The target is a DUF4911 domain-containing protein from Bdellovibrionota.

Target sequence: MSATDYKTQLWHLVLRAPKEESAFIYFQLESNEGLAFYSTLDSSLNAEYRDIELHSPISLKPEVEQFLSYLESKISLERIVDEVIEDTAHIKGHQN

Starting nanobody, numbered sequentially along the chain: QVQLQESGGGLVQAGGSLRLSCAASGRTSSIELMGWFRQAPGKEREFVAAVSSSGGKTYNADSVKGRFTISRDNAKNTVSLQMNSLKPEDTAVYYCAALIASSSTGEPSAYWGQGTQVTVSS

Backbone model:
Amino acid sequence: MSATDYKTQLWHLVLRAPKEESAFIYFQLESNEGLAFYSTLDSSLNAEYRDIELHSPISLKPEVEQFLSYLESKISLERIVDEVIEDTAHIKGHQN
Amino acid sequence: QVQLQESGGGLVQAGGSLRLSCAASGRTSSIELMGWFRQAPGKEREFVAAVSSSGGKTYNADSVKGRFTISRDNAKNTVSLQMNSLKPEDTAVYYCAALIASSSTGEPSAYWGQGTQVTVSS
């Protein structure tokens, strides 16, 4: 199967952290380029917390686990979404 | 845009001390976090320490906890890393980094300095 095969799985995470600690998470994500795609969810922008969404290829799961363990050792962090999704689930609909 | 200038690197004997400085210029009002990473030859870049823009929150890697102290002078947009009890394992190029958070919904951006060499002789 090619690297672009539609069966590639993604680890979908949403990490919740206190607002004042979210910059540290971003700092660590920026220094680990290629580990995951990430963004802040709009719904948390007016909260005392920030929700940071990550998508990472499942092949990188060991590296992401190590990264998360490090973060959890340094800051208060919750995984409010933790699921594996099929990469093709977002493409399979063939919608406009 | 933000530009970062490191200074203070050099050669020091094990057990000694050194102080690194990093001055930020440009659009510095948007900086949320500044800090230091290091990279030894053949190794991955490693987080060292960081301090929030307010100066009230600091982070340290376990390997340097108790030995390195990061501080920030917001009036000069400068962050400093006081390195005490230096070990040969601390030998690396030290990079200053700053995180610019966009307004409410944008992706954060990191800016990096050119690096300054710290060499700790045994």
């Amino acid at each position: 199967m090619s690297a672009t095969d539609y069966k590639t799985q993604l680890w979908h995470l949403v990490l919740r952290a206190p607002k004042e600690e979210s910059a540290f998470i971003y700092f660590q994500l920026e220094s680990n380029e290629g580990l995951a795609f990430y963004s802040t969810l709009d719904s948390s922008l007016n909260a005392e917390y920030r929700d940071i969404e990550l998508h990472s290829p499942i092949s990188l799961k060991p590296e992401v686990e190590q990264f998360l363990s490090y973060l959890e050792s340094k800051i208060s962090l919750e995984r409010i979404v933790d699921e594996v999704i099929e990469d093709t689930a977002h493409i399979k609909g063939h919608q406009n | 845009q933000v530009q970062l200038q490191e200074s203070g690197g050099g050669l020091v004997q094990a057990g000694g001390s050194l102080r690194l400085s990093c001055a930020a210029s440009g659009r510095t009002s948007s900086i949320e976090l500044m800090g230091w990473f290091r990279q030894a030859p053949g190794k991955e870049r490693e987080f060292v320490a960081a301090v929030s823009s307010s100066g009230g929150k600091t982070y340290n890697a376990d390997s340097v906890k108790g030995r390195f102290t990061i501080s920030r002078d917001n009036a000069k947009n400068t962050v400093s890393l006081q390195m005490n009890s230096l070990k040969p394992e601390d030998t690396a190029v030290y990079y200053c980094a700053a995180l610019i958070a966009s307004s409410s919904t944008g992706e954060p951006s990191a800016y990096w300095g050119q690096g300054t060499q710290v060499t700790v002789s045994s």

All structures and effects on binding described here come from computation, and none has been measured.

## Step 1: Leu33 and Tyr59

L33Q/Y59D is strongly disfavored by the calculation. In the starting binder, Leu33 of CDR1 rests against target Ala23 and Phe27, and Tyr59 of CDR2 against target Phe24. The variant cannot be placed reliably. Polar side chains probably suit this hydrophobic helix face poorly, though the two substitutions cannot be judged separately.

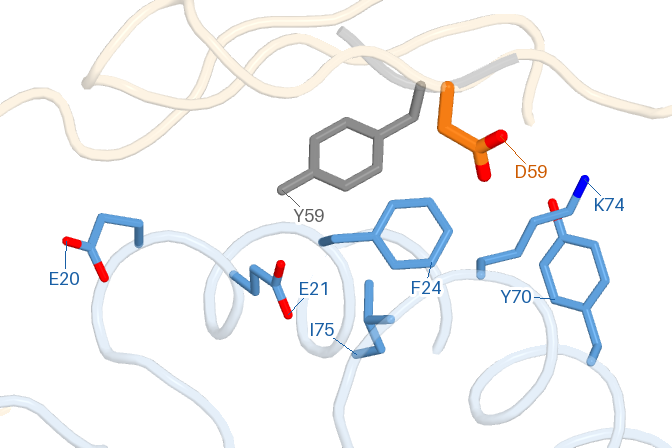
Y59D near target Glu21, Phe24 and Ile75, with the old side chain gray, the new one orange and target residues blue. Here and below, any dashes link polar atoms that lie close in one sampled model; the discussion ignores those that don't recur across predictions.

## Step 2: Gly35 and Ala50

The calculation strongly disfavors G35R/A50V. Binder Gly35 (CDR1) grazes target Phe27 and Ala50 (CDR2) lies against it. With both enlarged, no dependable binding mode emerges, which suggests that these small residues leave room for the ring.

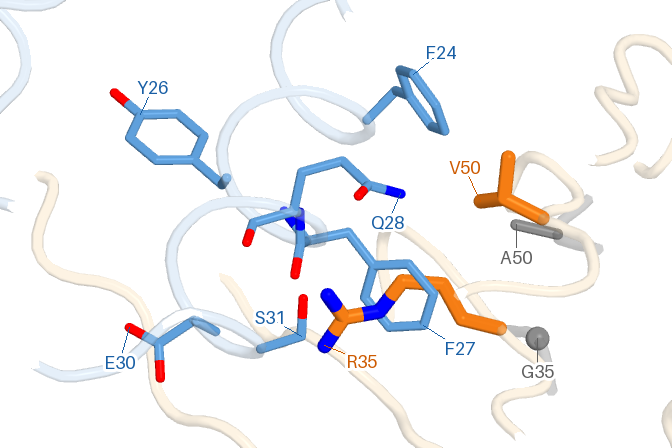
G35R/A50V laid onto the earlier design's pose, near target Phe24, Phe27 and Glu30.

## Step 3: Lys57

K57N is neither favored nor disfavored, and is not kept. Lys57 in CDR2 only brushes target Glu21, and asparagine is just as loosely associated with Glu20 and Glu21. The positive charge appears to contribute little here.

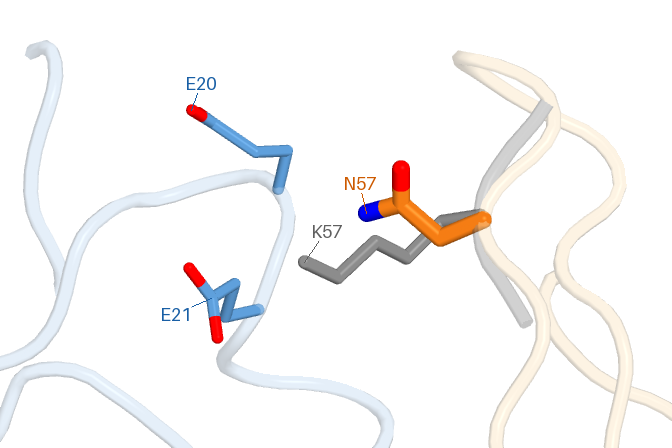
K57N beside target Glu20 and Glu21.

## Step 4: Leu99

L99F is disfavored by the calculation. Leu99 in CDR3 nestles among target Ala23, Tyr26 and Phe27, whereas the phenylalanine variant has no trustworthy pose. Both side chains are hydrophobic, so the likely problem is fitting a larger, rigid ring beside the target's own rings.

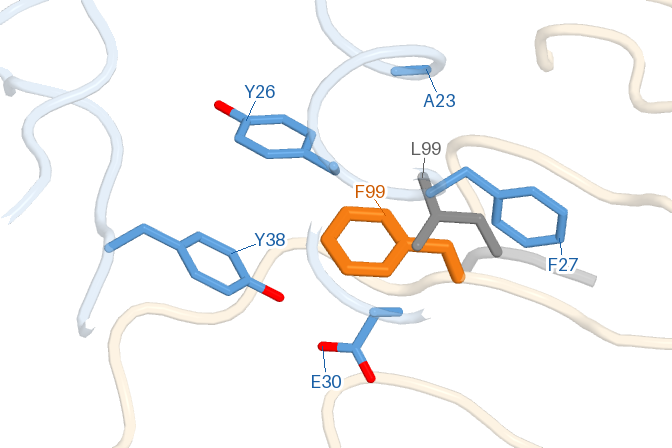
L99F among target Ala23, Tyr26 and Phe27.

## Step 5: Leu33 and Tyr59

L33P/Y59H is disfavored relative to the starting design, and its placement is uncertain. Proline may constrain the CDR1 backbone while covering less of target Ala23 and Phe27 than leucine does. Histidine offers target Phe24 a smaller, more polar ring than tyrosine. Either could be responsible.

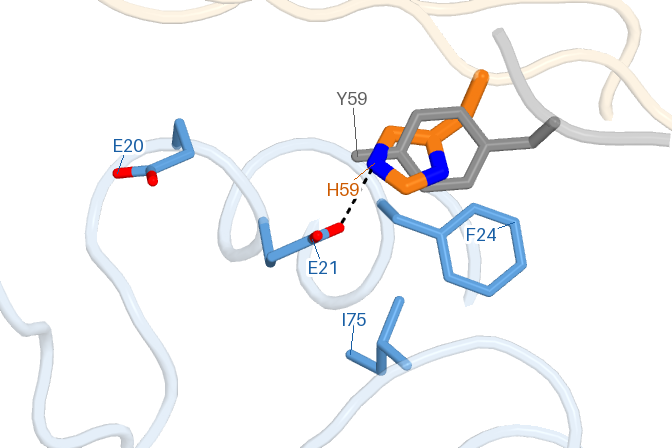
Y59H near target Glu21, Phe24 and Ile75.

## Step 6: Tyr59 and Ala97

The pair Y59N/A97M is heavily disfavored. It removes the binder's aromatic partner for target Phe24 and lengthens Ala97, a CDR3 residue touching target Phe27. The modelled complex is too uncertain to show whether lost contact or crowding matters more.

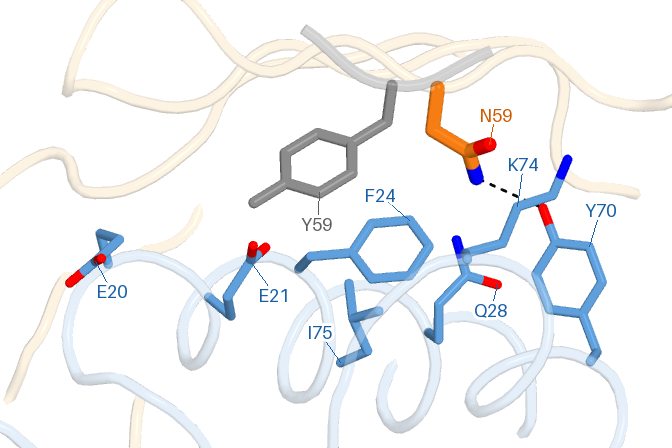
Y59N near target Glu21, Phe24 and Ile75.

## Step 7: Gly35

On its own, G35P is strongly disfavored by the calculation. Glycine makes only a glancing contact with target Phe27, yet replacing it leaves no credible pose. Proline could intrude on the ring's space, or disturb the binder's strand by removing a backbone NH.

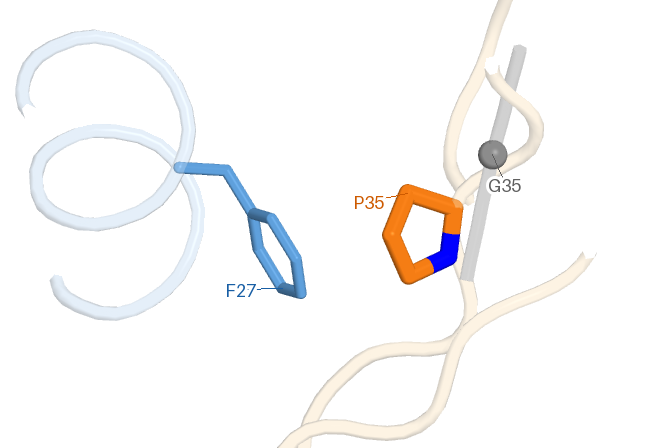
G35P next to target Phe27.

## Step 8: Thr105 and Glu107

The calculation is indifferent to T105L/E107Q, so the starting design stays. In CDR3, Leu105 settles against target Asp42 and Leu45, which threonine only skims. Gln107 trades glutamate's contact with target Ser39 for one with Tyr38, including a hydrogen bond to its backbone. These added contacts bring no net predicted gain.

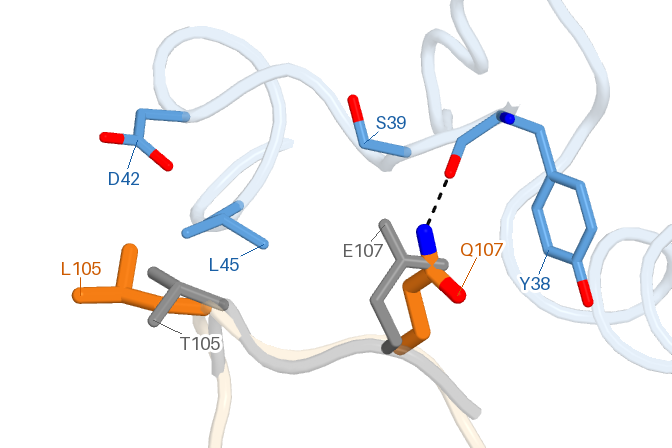
T105L/E107Q with target Tyr38, Ser39, Asp42 and Leu45.

## Step 9: Pro108

P108H is favored by the calculation and becomes the best design so far. Histidine keeps this CDR3 position against target Tyr26. Elsewhere on the binder, Leu33 reaches target Phe24, framework Arg45 hydrogen-bonds to the backbone of target Ser31, and Tyr59 hydrogen-bonds to target Glu21, while Glu107 leaves target Ser39. Replacing the rigid proline may let the whole interface settle differently.

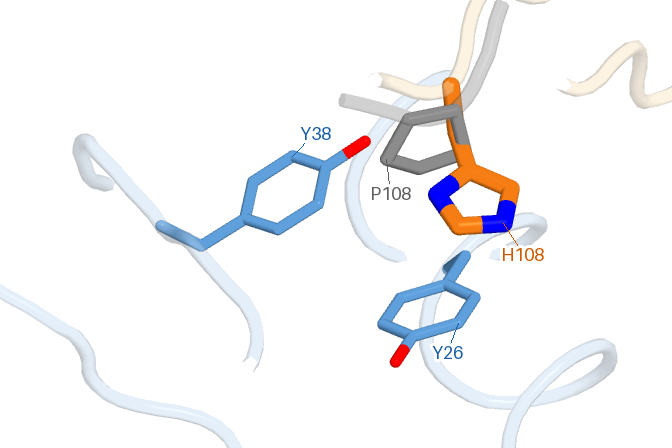
P108H beside target Tyr26 and Tyr38.

## Step 10: Lys57 and Ser109

Added to the His108 design, K57N/S109G leaves the prediction essentially unchanged and is dropped. Binder Lys57 now has a salt bridge with target Glu21, which asparagine reduces to a faint touch. Gly109 in CDR3 gives up serine's marginal contact with target Glu30. The salt bridge seems dispensable, perhaps because water competes for it.

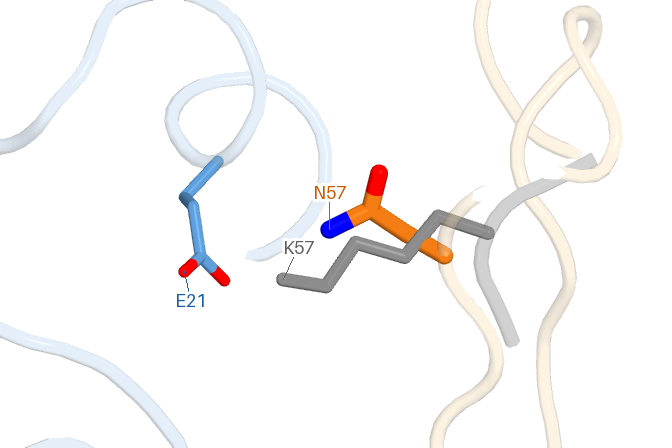
K57N beside target Glu21.

## Step 11: Leu33

The calculation strongly disfavors L33F. Binder Leu33 spans target Ala23, Phe24 and Phe27, but phenylalanine meets Ala23 and Tyr26 in a shifted pose. The hydrogen bonds from binder Arg45 and Tyr59 also disappear. The ring seems too bulky for the site, displacing the binder.

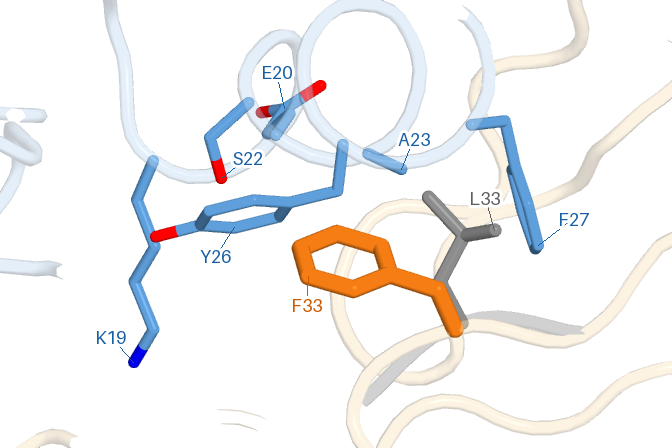
L33F near target Ala23, Tyr26 and Phe27, with the old binder laid onto the new pose.

## Step 12: Leu33 and Ser52

L33M/S52T is favored and joins His108 in the best design so far. Met33 retains leucine's contacts with target Ala23, Phe24 and Phe27, while CDR2 position 52 makes no lasting contact before or after. Flexible methionine may fit the surface more closely, but the contacts do not explain the gain, and an indirect effect of threonine remains possible.

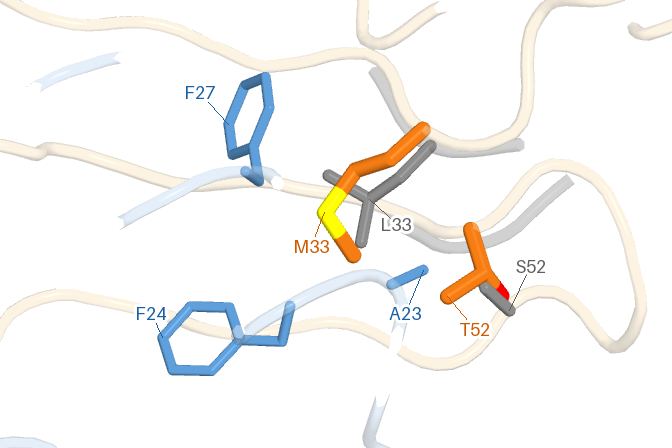
L33M/S52T with target Ala23, Phe24 and Phe27.

## Step 13: Ala50 and Tyr59

A50I/Y59F is sharply disfavored by the calculation, with no reliable pose. Isoleucine adds branched bulk where binder Ala50 meets target Phe27, and phenylalanine lacks the hydroxyl that Tyr59 offers target Glu21. Crowding at position 50 would fit step 2 as well, although neither step isolates it.

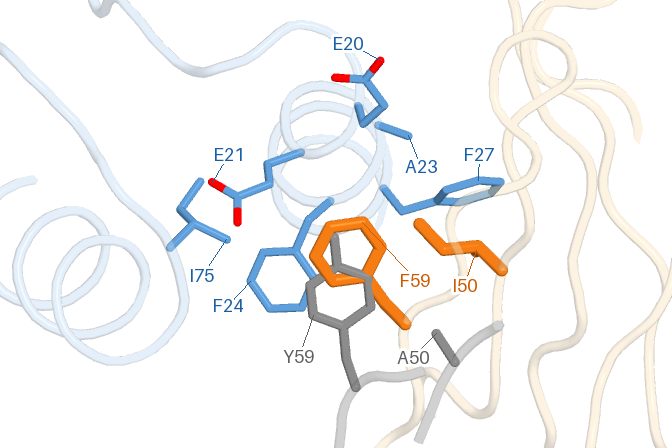
A50I/Y59F near target Glu21, Phe24 and Phe27.

## Step 14: Ala97 and Ala110

Introducing A97Y/A110Y into CDR3 is strongly disfavored. Tyr97 still touches target Phe27, and Tyr110 makes fuller contact with target Glu30 than alanine does. However, framework Trp112 loses target Ser31, suggesting that one or both rings prop this side of the interface open.

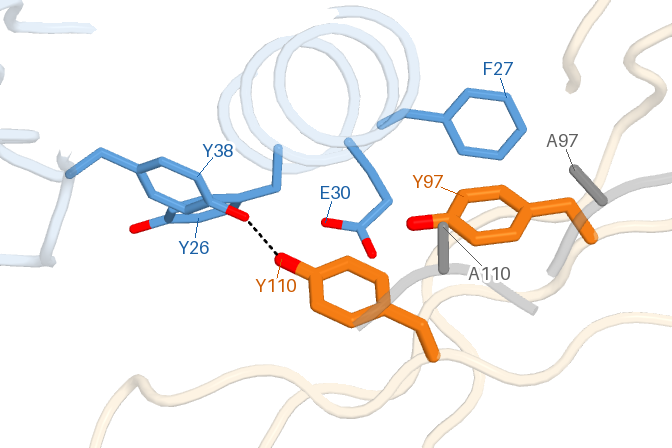
A97Y/A110Y near target Tyr26, Phe27 and Glu30.

## Step 15: Tyr59 and Ser109

The calculation disfavors Y59M/S109T by a wide margin. Binder Met59 touches target Phe24 and Ile75 but cannot make tyrosine's hydrogen bond to Glu21, and Thr109 drifts from target Glu30. Binder Ala110 moves closer to that glutamate, while framework Asn60 loses its backbone hydrogen bond to target Lys74. Hydrophobicity alone may not be enough at position 59.

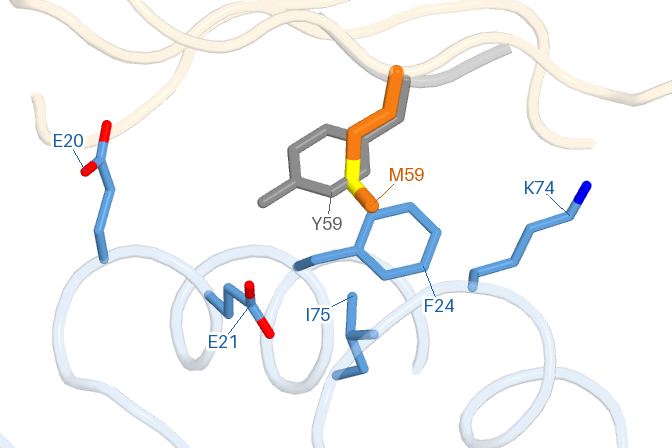
Y59M among target Glu21, Phe24, Lys74 and Ile75.

## Step 16: Gly35 and Ser109

G35F/S109Y is strongly disfavored too. The original binder residues only graze target Phe27 and Glu30, respectively, and with rings at both positions the complex cannot be modelled with confidence. Given steps 2 and 7, lack of space at position 35 is the likelier cause.

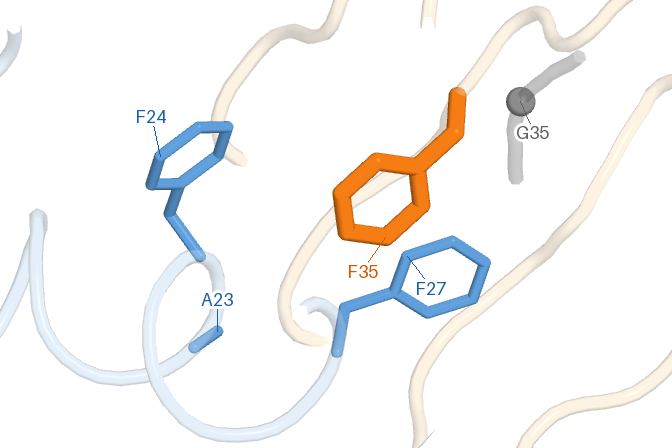
G35F near target Ala23, Phe24 and Phe27.

## Step 17: Lys57 and Ala110

K57L/A110L is favored by the calculation, and both substitutions are carried forward. Binder Leu57 exchanges the salt bridge with target Glu21 for contact with Glu20. Where Ala110 only skims target Glu30, Leu110 lies against Phe27, Glu30 and Ser31. Covering more of Phe27 is a plausible source of the gain, though neither leucine is tested alone.

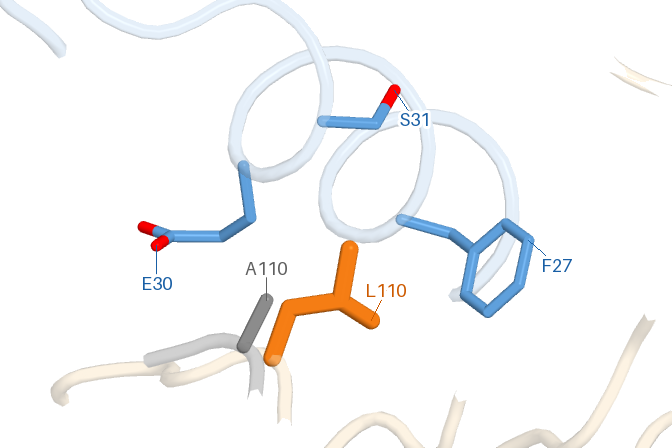
A110L against target Phe27, Glu30 and Ser31.

## Step 18: Ser53

S53W is neutral in the calculation and is not adopted. Neither serine nor tryptophan at this CDR2 position stays in contact with the target, so the added hydrophobic surface presumably has nothing to bury against.

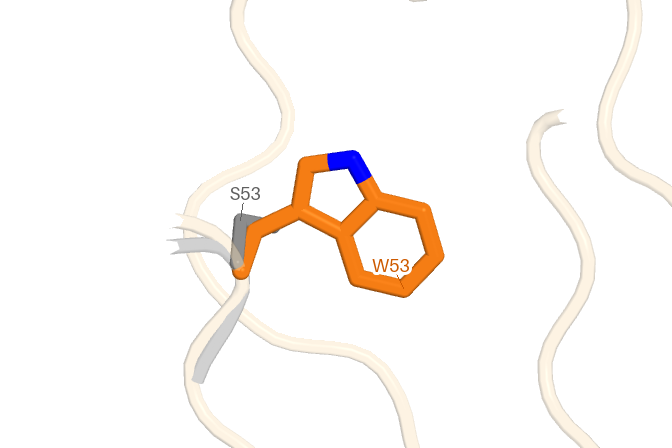
S53W, with no target residue close enough to be drawn.

## Step 19: Tyr59 and Ala97

Against the best design so far, Y59W/A97L is disfavored. Trp59 keeps tyrosine's contacts with target Phe24 and Ile75 and adds Lys74, hydrogen-bonding to its backbone. Leu97 stays on target Phe27. But binder Arg45 and Trp112 both lose target Ser31, and framework Phe47 loses target Tyr70. The extra bulk may unseat the framework, outweighing the local gain.

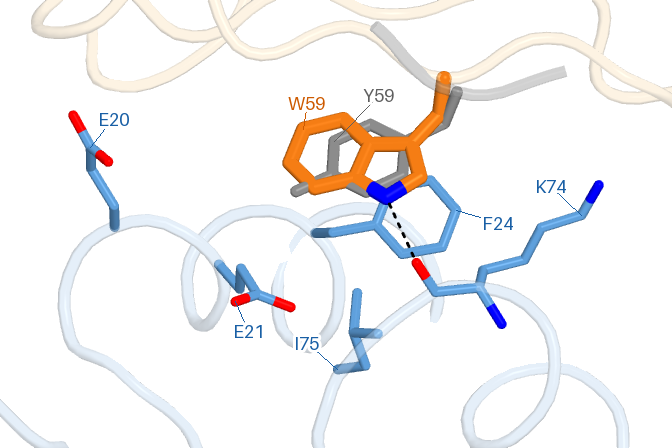
Y59W among target Phe24, Lys74 and Ile75.

## The resulting design

The best design overall comes from step 17 and carries L33M/S52T/K57L/P108H/A110L. The calculation favors it strongly over the start, with moderate confidence in the modelled interface.

Final sequence: QVQLQESGGGLVQAGGSLRLSCAASGRTSSIEMMGWFRQAPGKEREFVAAVTSSGGLTYNADSVKGRFTISRDNAKNTVSLQMNSLKPEDTAVYYCAALIASSSTGEHSLYWGQGTQVTVSS

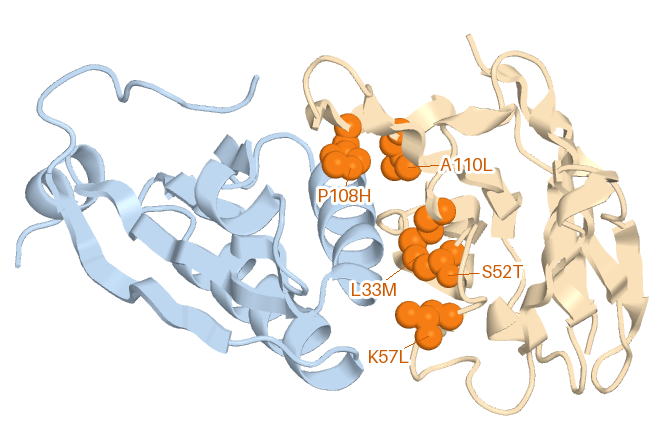
The final complex, with the target pale blue, the binder pale orange and side chains that differ from the start as orange spheres.

The predictions favor a close hydrophobic fit around target Phe27 and its helical neighbors Ala23, Phe24 and Tyr26. On the binder, framework Phe37 and Phe47 supply rings, while Met33, Leu99 and Leu110 supply medium-sized, nonaromatic side chains. Gly35, Ala50 and Ala97 appear best kept small, although the evidence for the alanines comes only from paired substitutions.

Around that core, histidine is favored over proline at binder position 108, beside target Tyr26. Tyr59 covers target Phe24 and Ile75, and every variant replacing it is disfavored, always alongside another substitution. The framework holds the edges, with Arg45 and Trp112 at target Ser31, a backbone hydrogen bond from Asn60 to target Lys74, and a salt bridge from Asp62 to the same lysine.

The predictions show little need for a charge at binder position 57, and no reward for the changes tried at 53, 105 and 107. They argue against phenylalanine at 33 or 99, against polar replacements on the hydrophobic face, and against any bulk that gains a local contact while pulling the framework away from the target.